Design review of a nanobody against a Myb/SANT-like DNA-binding domain

The starting design is a 126-residue nanobody, modelled against a mostly helical patch of a Myb/SANT-like DNA-binding domain-containing protein from Clupeocephala. All structures and binding effects here are computed predictions, not laboratory measurements.

Target sequence: MADGSGSACGEVIFKWSRSAIEAFIKARIEKERLFTGEKNSALSAWKTILLELGLADKVTPQQARKKWDNLKKKYKELKCPPSGSGTDNGEATAATWPWFSLMDEALGN

Starting nanobody: QVQLQESGGGLVQAGGSLRLSCAASERAFSLPVMGWFRQGPGKEREFAAAINWVADSTYYADSVKGRFTISRDNDKNTVYLQMNSLKPDDTAVYYCAARRGVRSVRDFREANIDYWGQGTQVTVSS

Structure prediction before any mutation:
């Protein structure tokens, strides 16, 4: 059995289930007012979200921000897809991506 | 606001099995940790099991570990407690419980519960 003493990277490996992603997006929406644009406001807001979801011991605020950024990127790609994009390569569409409606609630106008 | 409704209680012989259900009245994302407490005759209410469905983690009291399994169906907003190898000492009123905003499933303690169900009686005959 391999000794874990050499693992100095500190990566927290949390697997995001569909339900966890849904809860994450909804909590971000509920806490929108905490994201004021000031330097430390986002870090504090992510800490609050992680605490409320019971994830503070498994996900860092930086990982939460990255997860959110990735969700935003995917949403923007699906909302305004590049010319010629389709399902030939197995990628999701706005109709098939489970979180499109929630992300539209969060980012849409 | 949040209503928790238990079902599935009843009379069962020792060694038998029973599954309790607890339906929550609102979407589960605001209640990341749910679980079960129980109160036997003449005893104080004690923790039995909890699940954080967002973190996909569970925690059990030593007295039920290995015999009880907590699970959750997020589409139905329902938490289940599968109780196997039941003993007369498991006779109790079982309460569904929920708490907003806990750091860990191990912080699911009676004093910190925000919502309680009405309870369902489980009686294990010898």
């Amino acid at each position: 059995m391999a000794d874990g003493s050499g693992s100095a990277c500190g990566e927290v490996i949390f697997k995001w289930s569909r339900s966890a992603i849904e809860a994450f997006i909804k909590a971000r929406i509920e806490k929108e007012r905490l994201f004021t644009g000031e330097k430390n406001s986002a870090l504090s807001a992510w800490k609050t979200i992680l605490l409320e979801l019971g994830l503070a011991d498994k996900v860092t605020p930086q990982q939460a921000r990255k997860k959110w950024d990735n969700l935003k990127k995917k949403y923007k790609e699906l909302k305004c897809p590049p010319s010629g994009s389709g399902t030939d390569n197995g990628e999701a569409t706005a109709a098939t991506w489970p979180w499109f409606s929630l992300m539209d609630e969060a980012l849409g106008n | 606001q949040v209503q928790l409704q238990e079902s599935g209680g009843g009379l069962v012989q020792a060694g038998g099995s029973l599954r309790l259900s607890c339906a929550a009245s609102e979407r589960a994302f605001s209640l990341p940790v749910m679980g079960w407490f129980r109160q036997g005759p003449g005893k104080e209410r004690e923790f039995a099991a909890a699940i954080n469905w967002v973190a996909d983690s569970t925690y059990y009291a030593d007295s039920v570990k290995g015999r009880f399994t907590i699970s959750r169906d997020n589409d139905k907003n329902t938490v289940y407690l599968q109780m196997n190898s039941l003993k007369p000492d498991d006779t109790a009123v079982y309460y569904c419980a929920a708490r907003r905003g806990v750091r860990s499933v191990r912080d699911f303690r009676e004093a910190n519960i925000d919502y309680w169900g009405q309870g369902t009686q489980v009686t294990v005959s010898s």

Numbering is sequential along each chain, not an antibody scheme. Target residues are marked as such, and all others are the nanobody's. In CDR1, F29 rests against target A23 and K26, and P32 against target L53. In CDR2, W53 covers target S19 and A23, V54 meets target A20 and L55, A55 meets target K58, and N52 hydrogen-bonds to the backbone of target G54. Framework N74 hydrogen-bonds to target S19, and R103 in CDR3 lies against target L51.

The first candidate makes R27->Q and S30->L in CDR1, with R100->K and R103->P in CDR3. Of these, only R103 has a steady contact, with target L51. The predicted consequence for complex formation is a gain, and this becomes the current lead. L30 now rests on target A27 and E30, P103 grazes target D57, and Q27 and K100 make no steady contact. Leucine covering a small helix residue is a plausible source of the gain, though no edit is isolated.

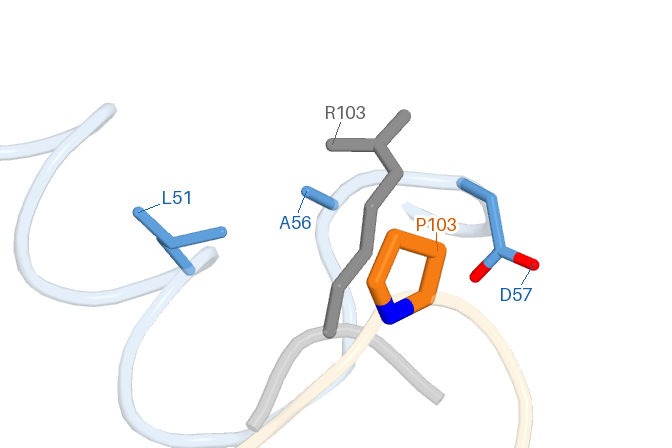
R103->P near target L51, A56 and D57, with the old side chain gray, the new one orange and target residues blue. Only one of the repeated predictions is pictured each time, with dashes for its possible hydrogen bonds; some don't hold up in repeat predictions, and the text doesn't count them.

The next candidate combines L30->Y, V102->P and P103->S. L30 sits on target A27 and E30, V102 brushes target L51 and G54, and P103 grazes target D57. The variant is predicted to be a far worse binder than the current lead. It has no reliable placement on the target. Tyrosine may be too bulky, or moving the proline may reshape CDR3.

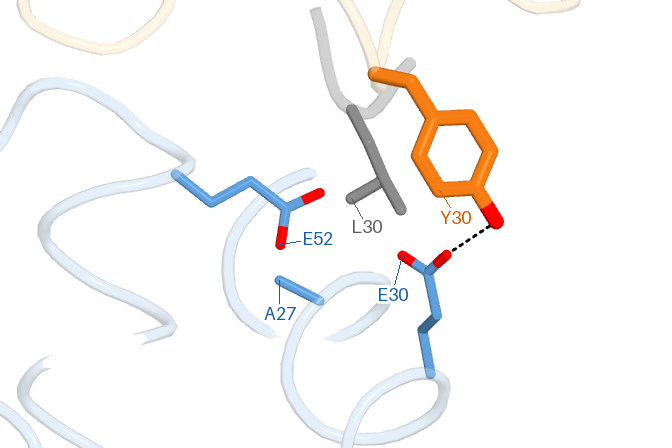
L30->Y with target A27, E30 and E52.

F29->W, L30->I and V102->T alter the contact with target K26, the one with target A27 and E30, and the light touch on target L51 and G54, respectively. Relative to the current lead, they are expected to weaken the association greatly. The binding position becomes uncertain. A larger ring beside a beta-branched residue may fit the helix poorly.

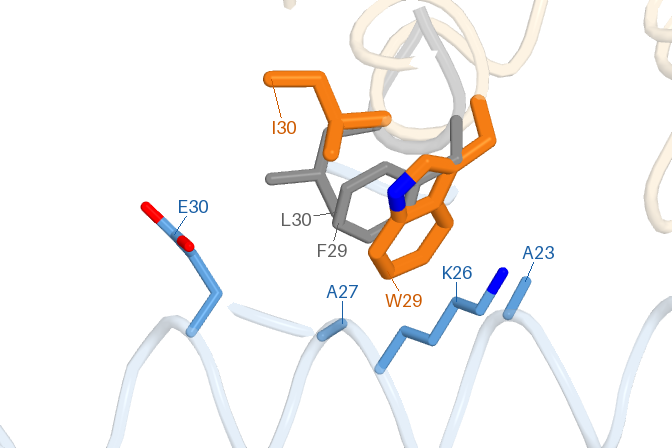
F29->W and L30->I, laid onto the earlier design's pose, with target A23, K26, A27 and E30.

F29->E, L30->D, G101->A and V102->G change the same positions plus G101, whose backbone hydrogen-bonds to that of target E52. Judged against the current lead, the modelled hold is far looser. No dependable complex emerges. Replacing hydrophobic side chains with acids near target E30 could both remove packing and add repulsion.

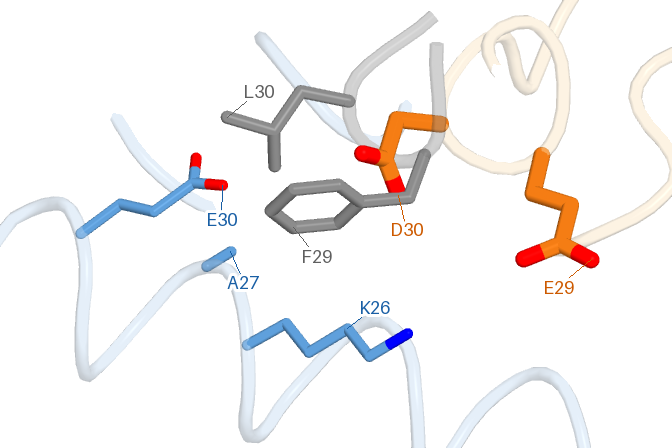
L30->D and F29->E with target K26, A27 and E30.

L30->S, P32->Y and P103->R replace residues lying on target A27 and E30, on target L53, and lightly on target D57, respectively. The prediction is a large loss in affinity, with no settled binding position. S30 and R103 both occur in the starting design, so suspicion falls on tyrosine replacing the compact proline, although it is not tried alone.

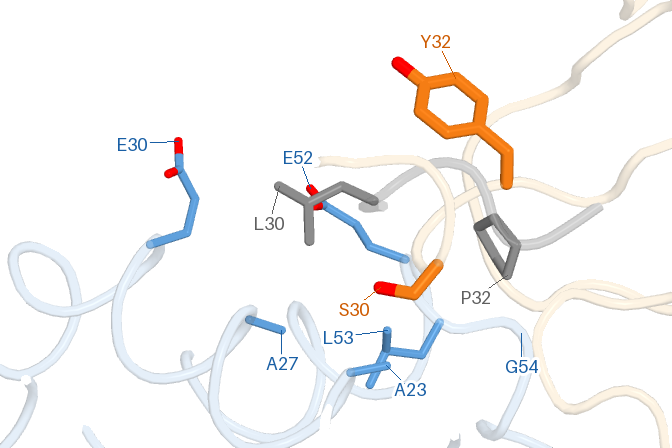
L30->S and P32->Y, laid onto the earlier design's pose, with target A23, A27, E30, E52, L53 and G54.

Next come F29->P, V102->I and D114->K. F29 rests on target K26, V102 brushes target L51 and G54, and D114 in CDR3 has no steady contact. These edits are predicted to leave a far better binder, and all are carried into the current lead. The new residues touch little: P29 grazes target E30, I102 grazes target G54, and K114 stays unengaged. Elsewhere, L30 gains target A23, while K100 gains a salt bridge to target E30 and lies along target E52. The benefit therefore looks indirect, perhaps from loops that present those neighbours better.

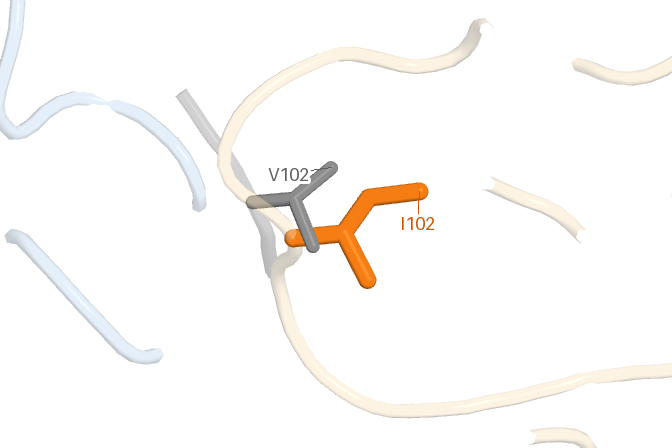
V102->I, with no target residue close enough to be drawn.

P32->H, W53->D and K100->R change residues that respectively meet target L53, cover target A23, and form salt bridges with target E30 and E52. The computed consequence for complex formation is a large loss. The nanobody cannot be placed with confidence. Aspartate is a poor substitute for tryptophan over a nonpolar surface, but the other edits may contribute.

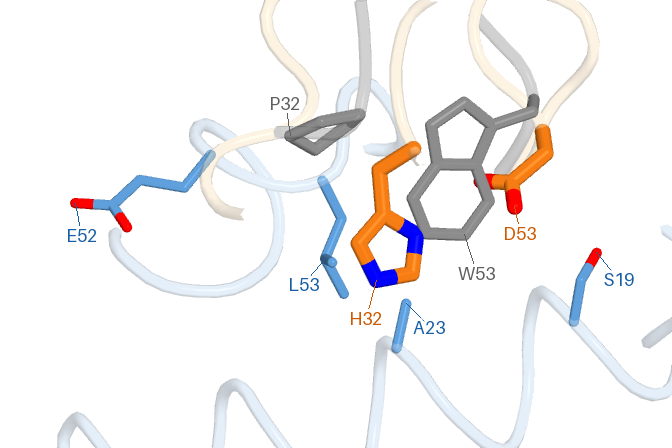
W53->D and P32->H with target S19, A23, E52 and L53.

Another candidate carries L30->I, V54->I, S57->A and G101->L. L30 covers target A23 and A27, V54 meets target A20, A23, L53 and L55, S57 has no steady partner, and G101 bonds to the backbone of target E52. It is predicted to bind far worse than the current lead. I54 keeps the same partners and A57 has none, but I30 moves to target L53, and L101 trades the hydrogen bond for packing against target L51 and E52. W53 loses target A23 and K100 its bridge to target E30. New backbone bonds, from N52 to target G54 and I102 to target L51, suggest a shifted fit that does not compensate.

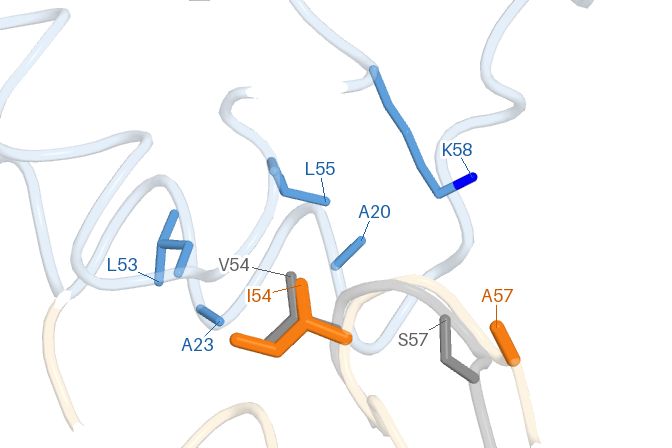
V54->I and S57->A with target A20, A23, L53, L55 and K58.

L30->F, W53->L and K100->Y replace the pair covering target A23 and A27 and the lysine bridging target E30 and E52. Relative to the current lead, the predicted association is much weaker. F30 keeps only target A23, L53 on the nanobody just reaches target S19, and Y100 lies on target E52 without salt bridges. Lost charge pairing and thinner helix coverage probably both matter.

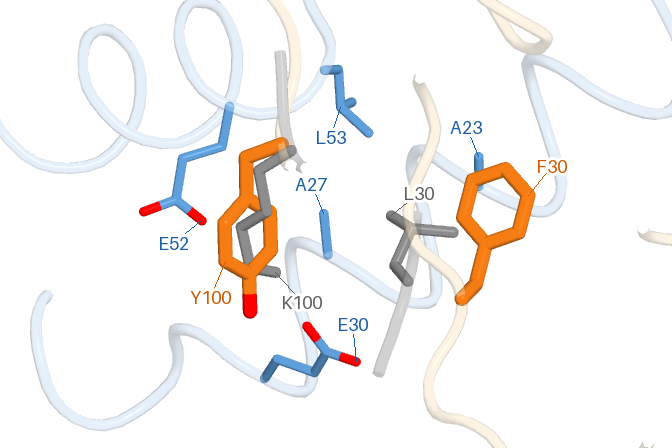
L30->F and K100->Y with target A23, A27, E30, E52 and L53.

K100->R, I102->V and K114->D each restore a starting residue. K100 bridges target E30 and E52, I102 grazes target G54, and K114 has no steady contact. Judged against the current lead, the expected hold is looser. R100 keeps the bridge to target E52 but not E30, and approaches the like charge of target K31. V102 gains a backbone bond to target L51, and D114 stays unengaged. Lysine may suit this acidic pair better than the longer arginine.

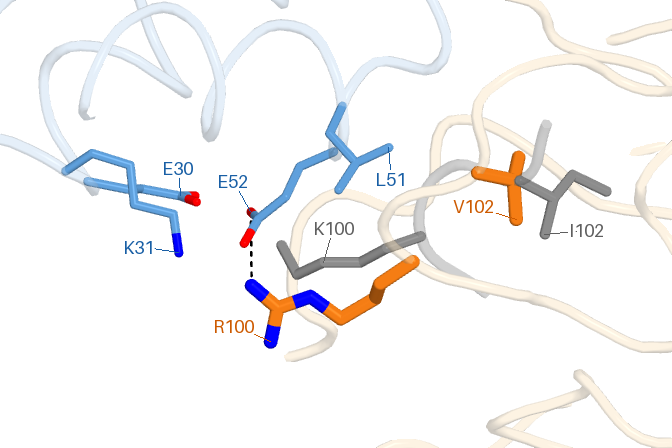
K100->R and I102->V with target E30, K31, L51 and E52.

L30->N, K100->R, G101->P and K114->L alter the cover on target A23 and A27, the salt bridges, the backbone bond to target E52 and an unengaged position, respectively. The computed result is a loss in affinity. N30, R100 and L114 have no steady contact, P101 only skims target E52, and V54 loses target A23. Proline has no backbone NH and restricts the loop, which may also displace position 100.

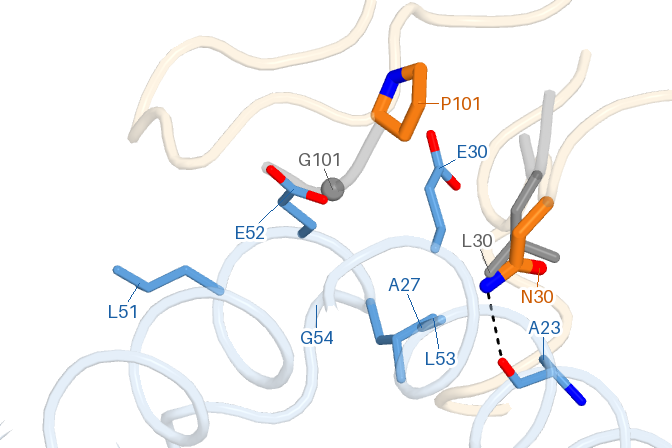
L30->N and G101->P with target A23, A27, E30, L51, E52, L53 and G54.

In L30->S, G101->F and N112->S, the old residues respectively cover target A23 and A27, bond to target E52, and make no steady contact from CDR3. Against the current lead, this is predicted to leave a far poorer binder. Neither serine engages, F101 lies on target E52 without the backbone bond, and V54 again loses target A23. A small polar residue at 30 seems to leave the helix under-covered.

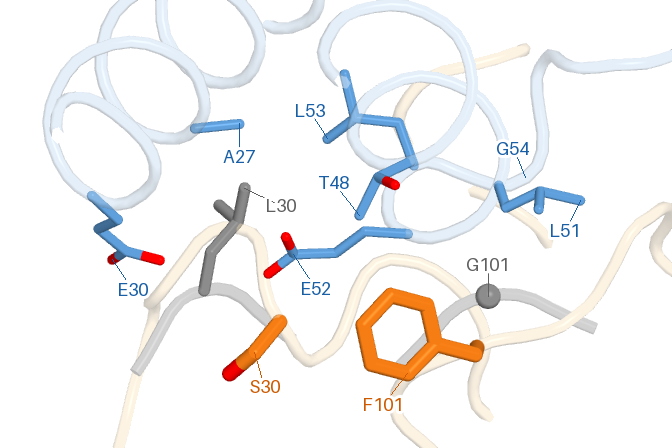
G101->F and L30->S with target A27, E30, T48, L51, E52, L53 and G54.

L30->H, P32->F and N52->Q change the cover on target A23 and A27, the contact with target L53, and a hydrogen bond that in the current lead goes to that leucine's backbone. The predicted effect on complex formation is a large loss. No trustworthy arrangement is found. All the replacements are larger, so crowding is possible, but no contacts are available to confirm it.

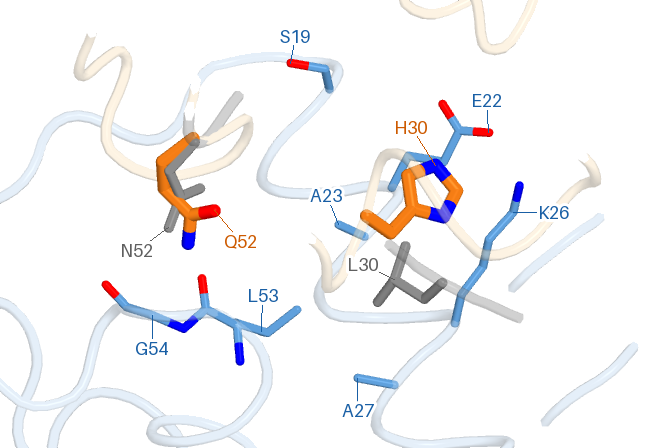
L30->H and N52->Q, laid onto the earlier design's pose, with target S19, E22, A23, K26, A27, L53 and G54.

P32->V, G101->S and P103->L replace residues that meet target L53, bond to target E52 and graze target D57, respectively. The variant is predicted to be a worse binder than the current lead. V32 keeps target L53, and L103 brushes target L51. S101 touches target E52 without the backbone bond, and K100 loses both its packing and its bridge there. Even a small side chain at 101 may disturb a backbone shape that glycine allows.

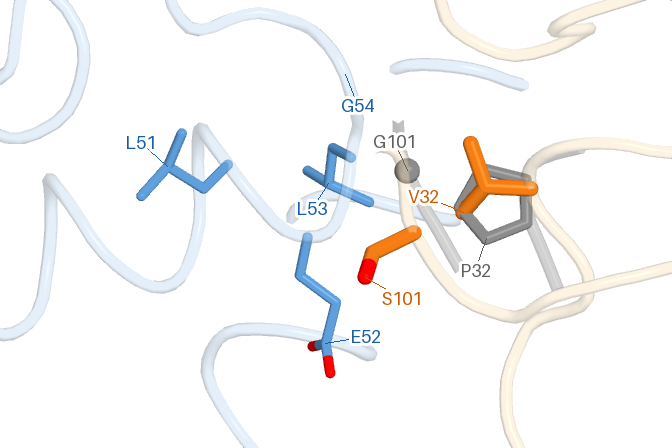
G101->S and P32->V with target L51, E52, L53 and G54.

W53->F and A55->S both fall in CDR2, where W53 covers target A23 and A55 lightly touches target F14, G54, L55 and K58. Relative to the current lead, they are expected to weaken the association sharply. F53 only skims target S19, S55 only skims target L55, and V54 loses target A23. The smaller ring may not span the helix, and serine offers little to a largely nonpolar patch.

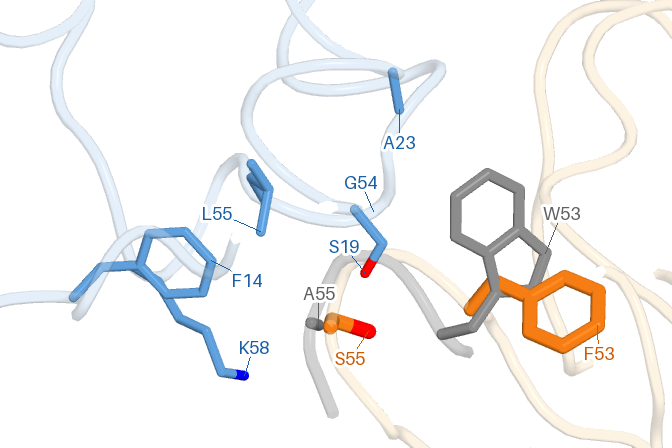
A55->S and W53->F with target F14, S19, A23, G54, L55 and K58.

A55->L and S104->N change that same lightly touching alanine and a CDR3 serine with no steady contact. Judged against the current lead, the modelled hold is firmer, and both edits are carried forward. The nanobody's new L55 nestles against target F14, L55 and K58, while N104 stays unengaged. L30 gains target K26, and framework R72 forms a salt bridge with target E22. P32 and V54 give up packing against target L53, and N52 loses its bond there. Leucine filling space that alanine left open is the likeliest explanation, though it is not isolated.

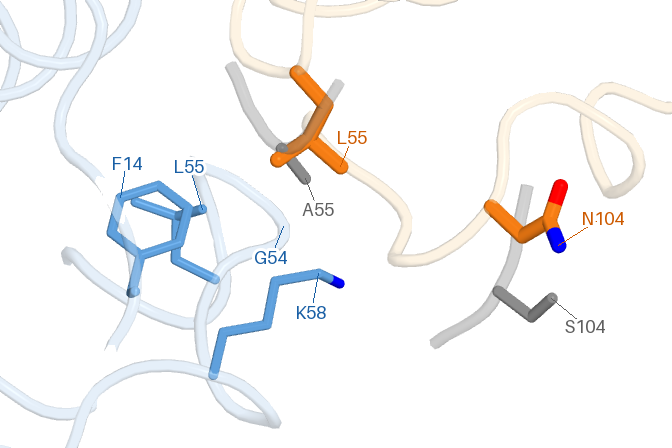
A55->L and S104->N with target F14, G54, L55 and K58.

P29->S, P32->A, D56->S and G101->K span all the CDRs. P29 grazes target E30, P32 grazes target E52 and L53, D56 hydrogen-bonds to target S17, and G101 bonds to target E52. The prediction is a large loss in affinity, with the docking left unresolved. Removing the prolines may loosen CDR1 just as the hydrogen bonds are put at risk.

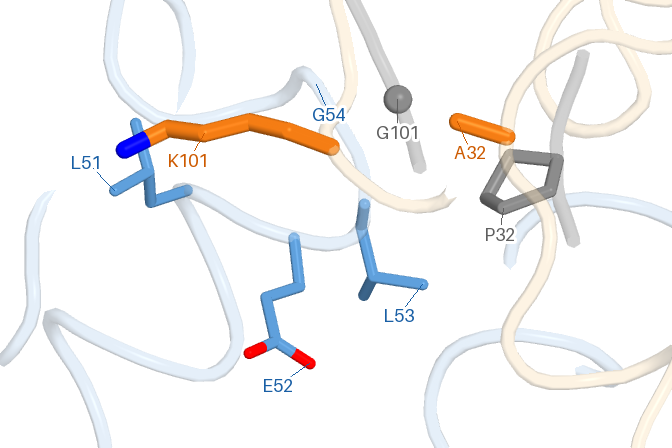
G101->K and P32->A, laid onto the earlier design's pose, with target L51, E52, L53 and G54.

P29->G, P32->A, L55->V and P103->G revisit those CDR1 prolines, along with the leucine against target F14, L55 and K58, and P103, which now rests on target D57 and hydrogen-bonds through its backbone to target K58. Against the current lead, these are predicted to leave a far poorer binder. No convincing complex forms in the model. More flexible loops and valine's shorter reach are both plausible causes.

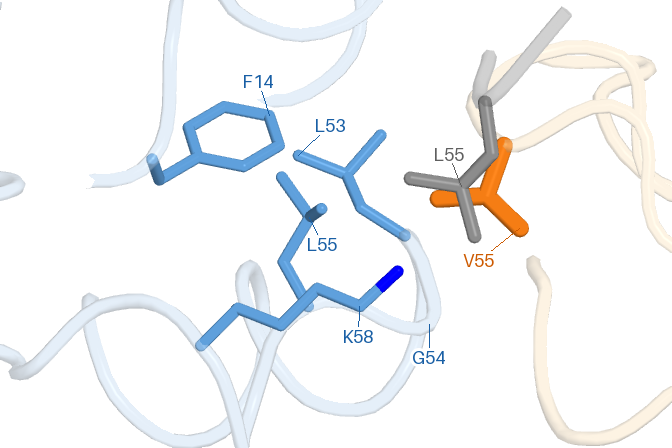
L55->V with target F14, L53, G54, L55 and K58.

The best design overall is the current lead, which carries R27->Q, F29->P, S30->L, A55->L, R100->K, V102->I, R103->P, S104->N and D114->K. It is predicted to bind far better than the start, with a confidently modelled interface.

Final nanobody: QVQLQESGGGLVQAGGSLRLSCAASEQAPLLPVMGWFRQGPGKEREFAAAINWVLDSTYYADSVKGRFTISRDNDKNTVYLQMNSLKPDDTAVYYCAARKGIPNVRDFREANIKYWGQGTQVTVSS

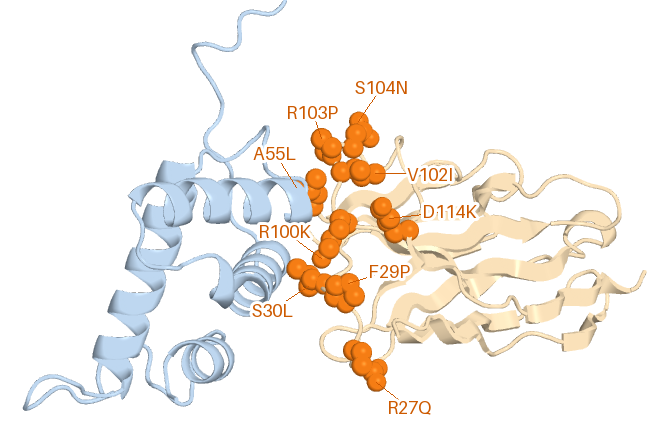
The whole final complex, with the target pale blue, the nanobody pale orange and side chains that differ from the start as orange spheres.

The predictions favor hydrophobic cover over the target's alanine-rich helix face: L30 on target A23, K26 and A27, W53 on target A23, and V54 on target A20 and A23. They also favor leucine at nanobody position 55, reaching target F14, L55 and K58. On the polar side, they favor lysine at 100 between target E30 and E52, and glycine at 101 for the backbone bond to target E52. D56 bonding to target S17, R72 pairing with target E22, and the backbone bonds from L30 to target E30 and P103 to target K58 complete the interface. Like charges remain close, R72 to target K26 and D75 to target E22, and editing them is untested.

The predictions favor keeping the prolines at 29, 32 and 103, possibly for loop shape. They disfavor polar or aromatic residues at 30, rings larger than proline at 32, smaller residues at 53, arginine or tyrosine at 100, and every side chain tried at 101. Because every candidate combines edits, these preferences are inferred from patterns across candidates and are not established for any single position.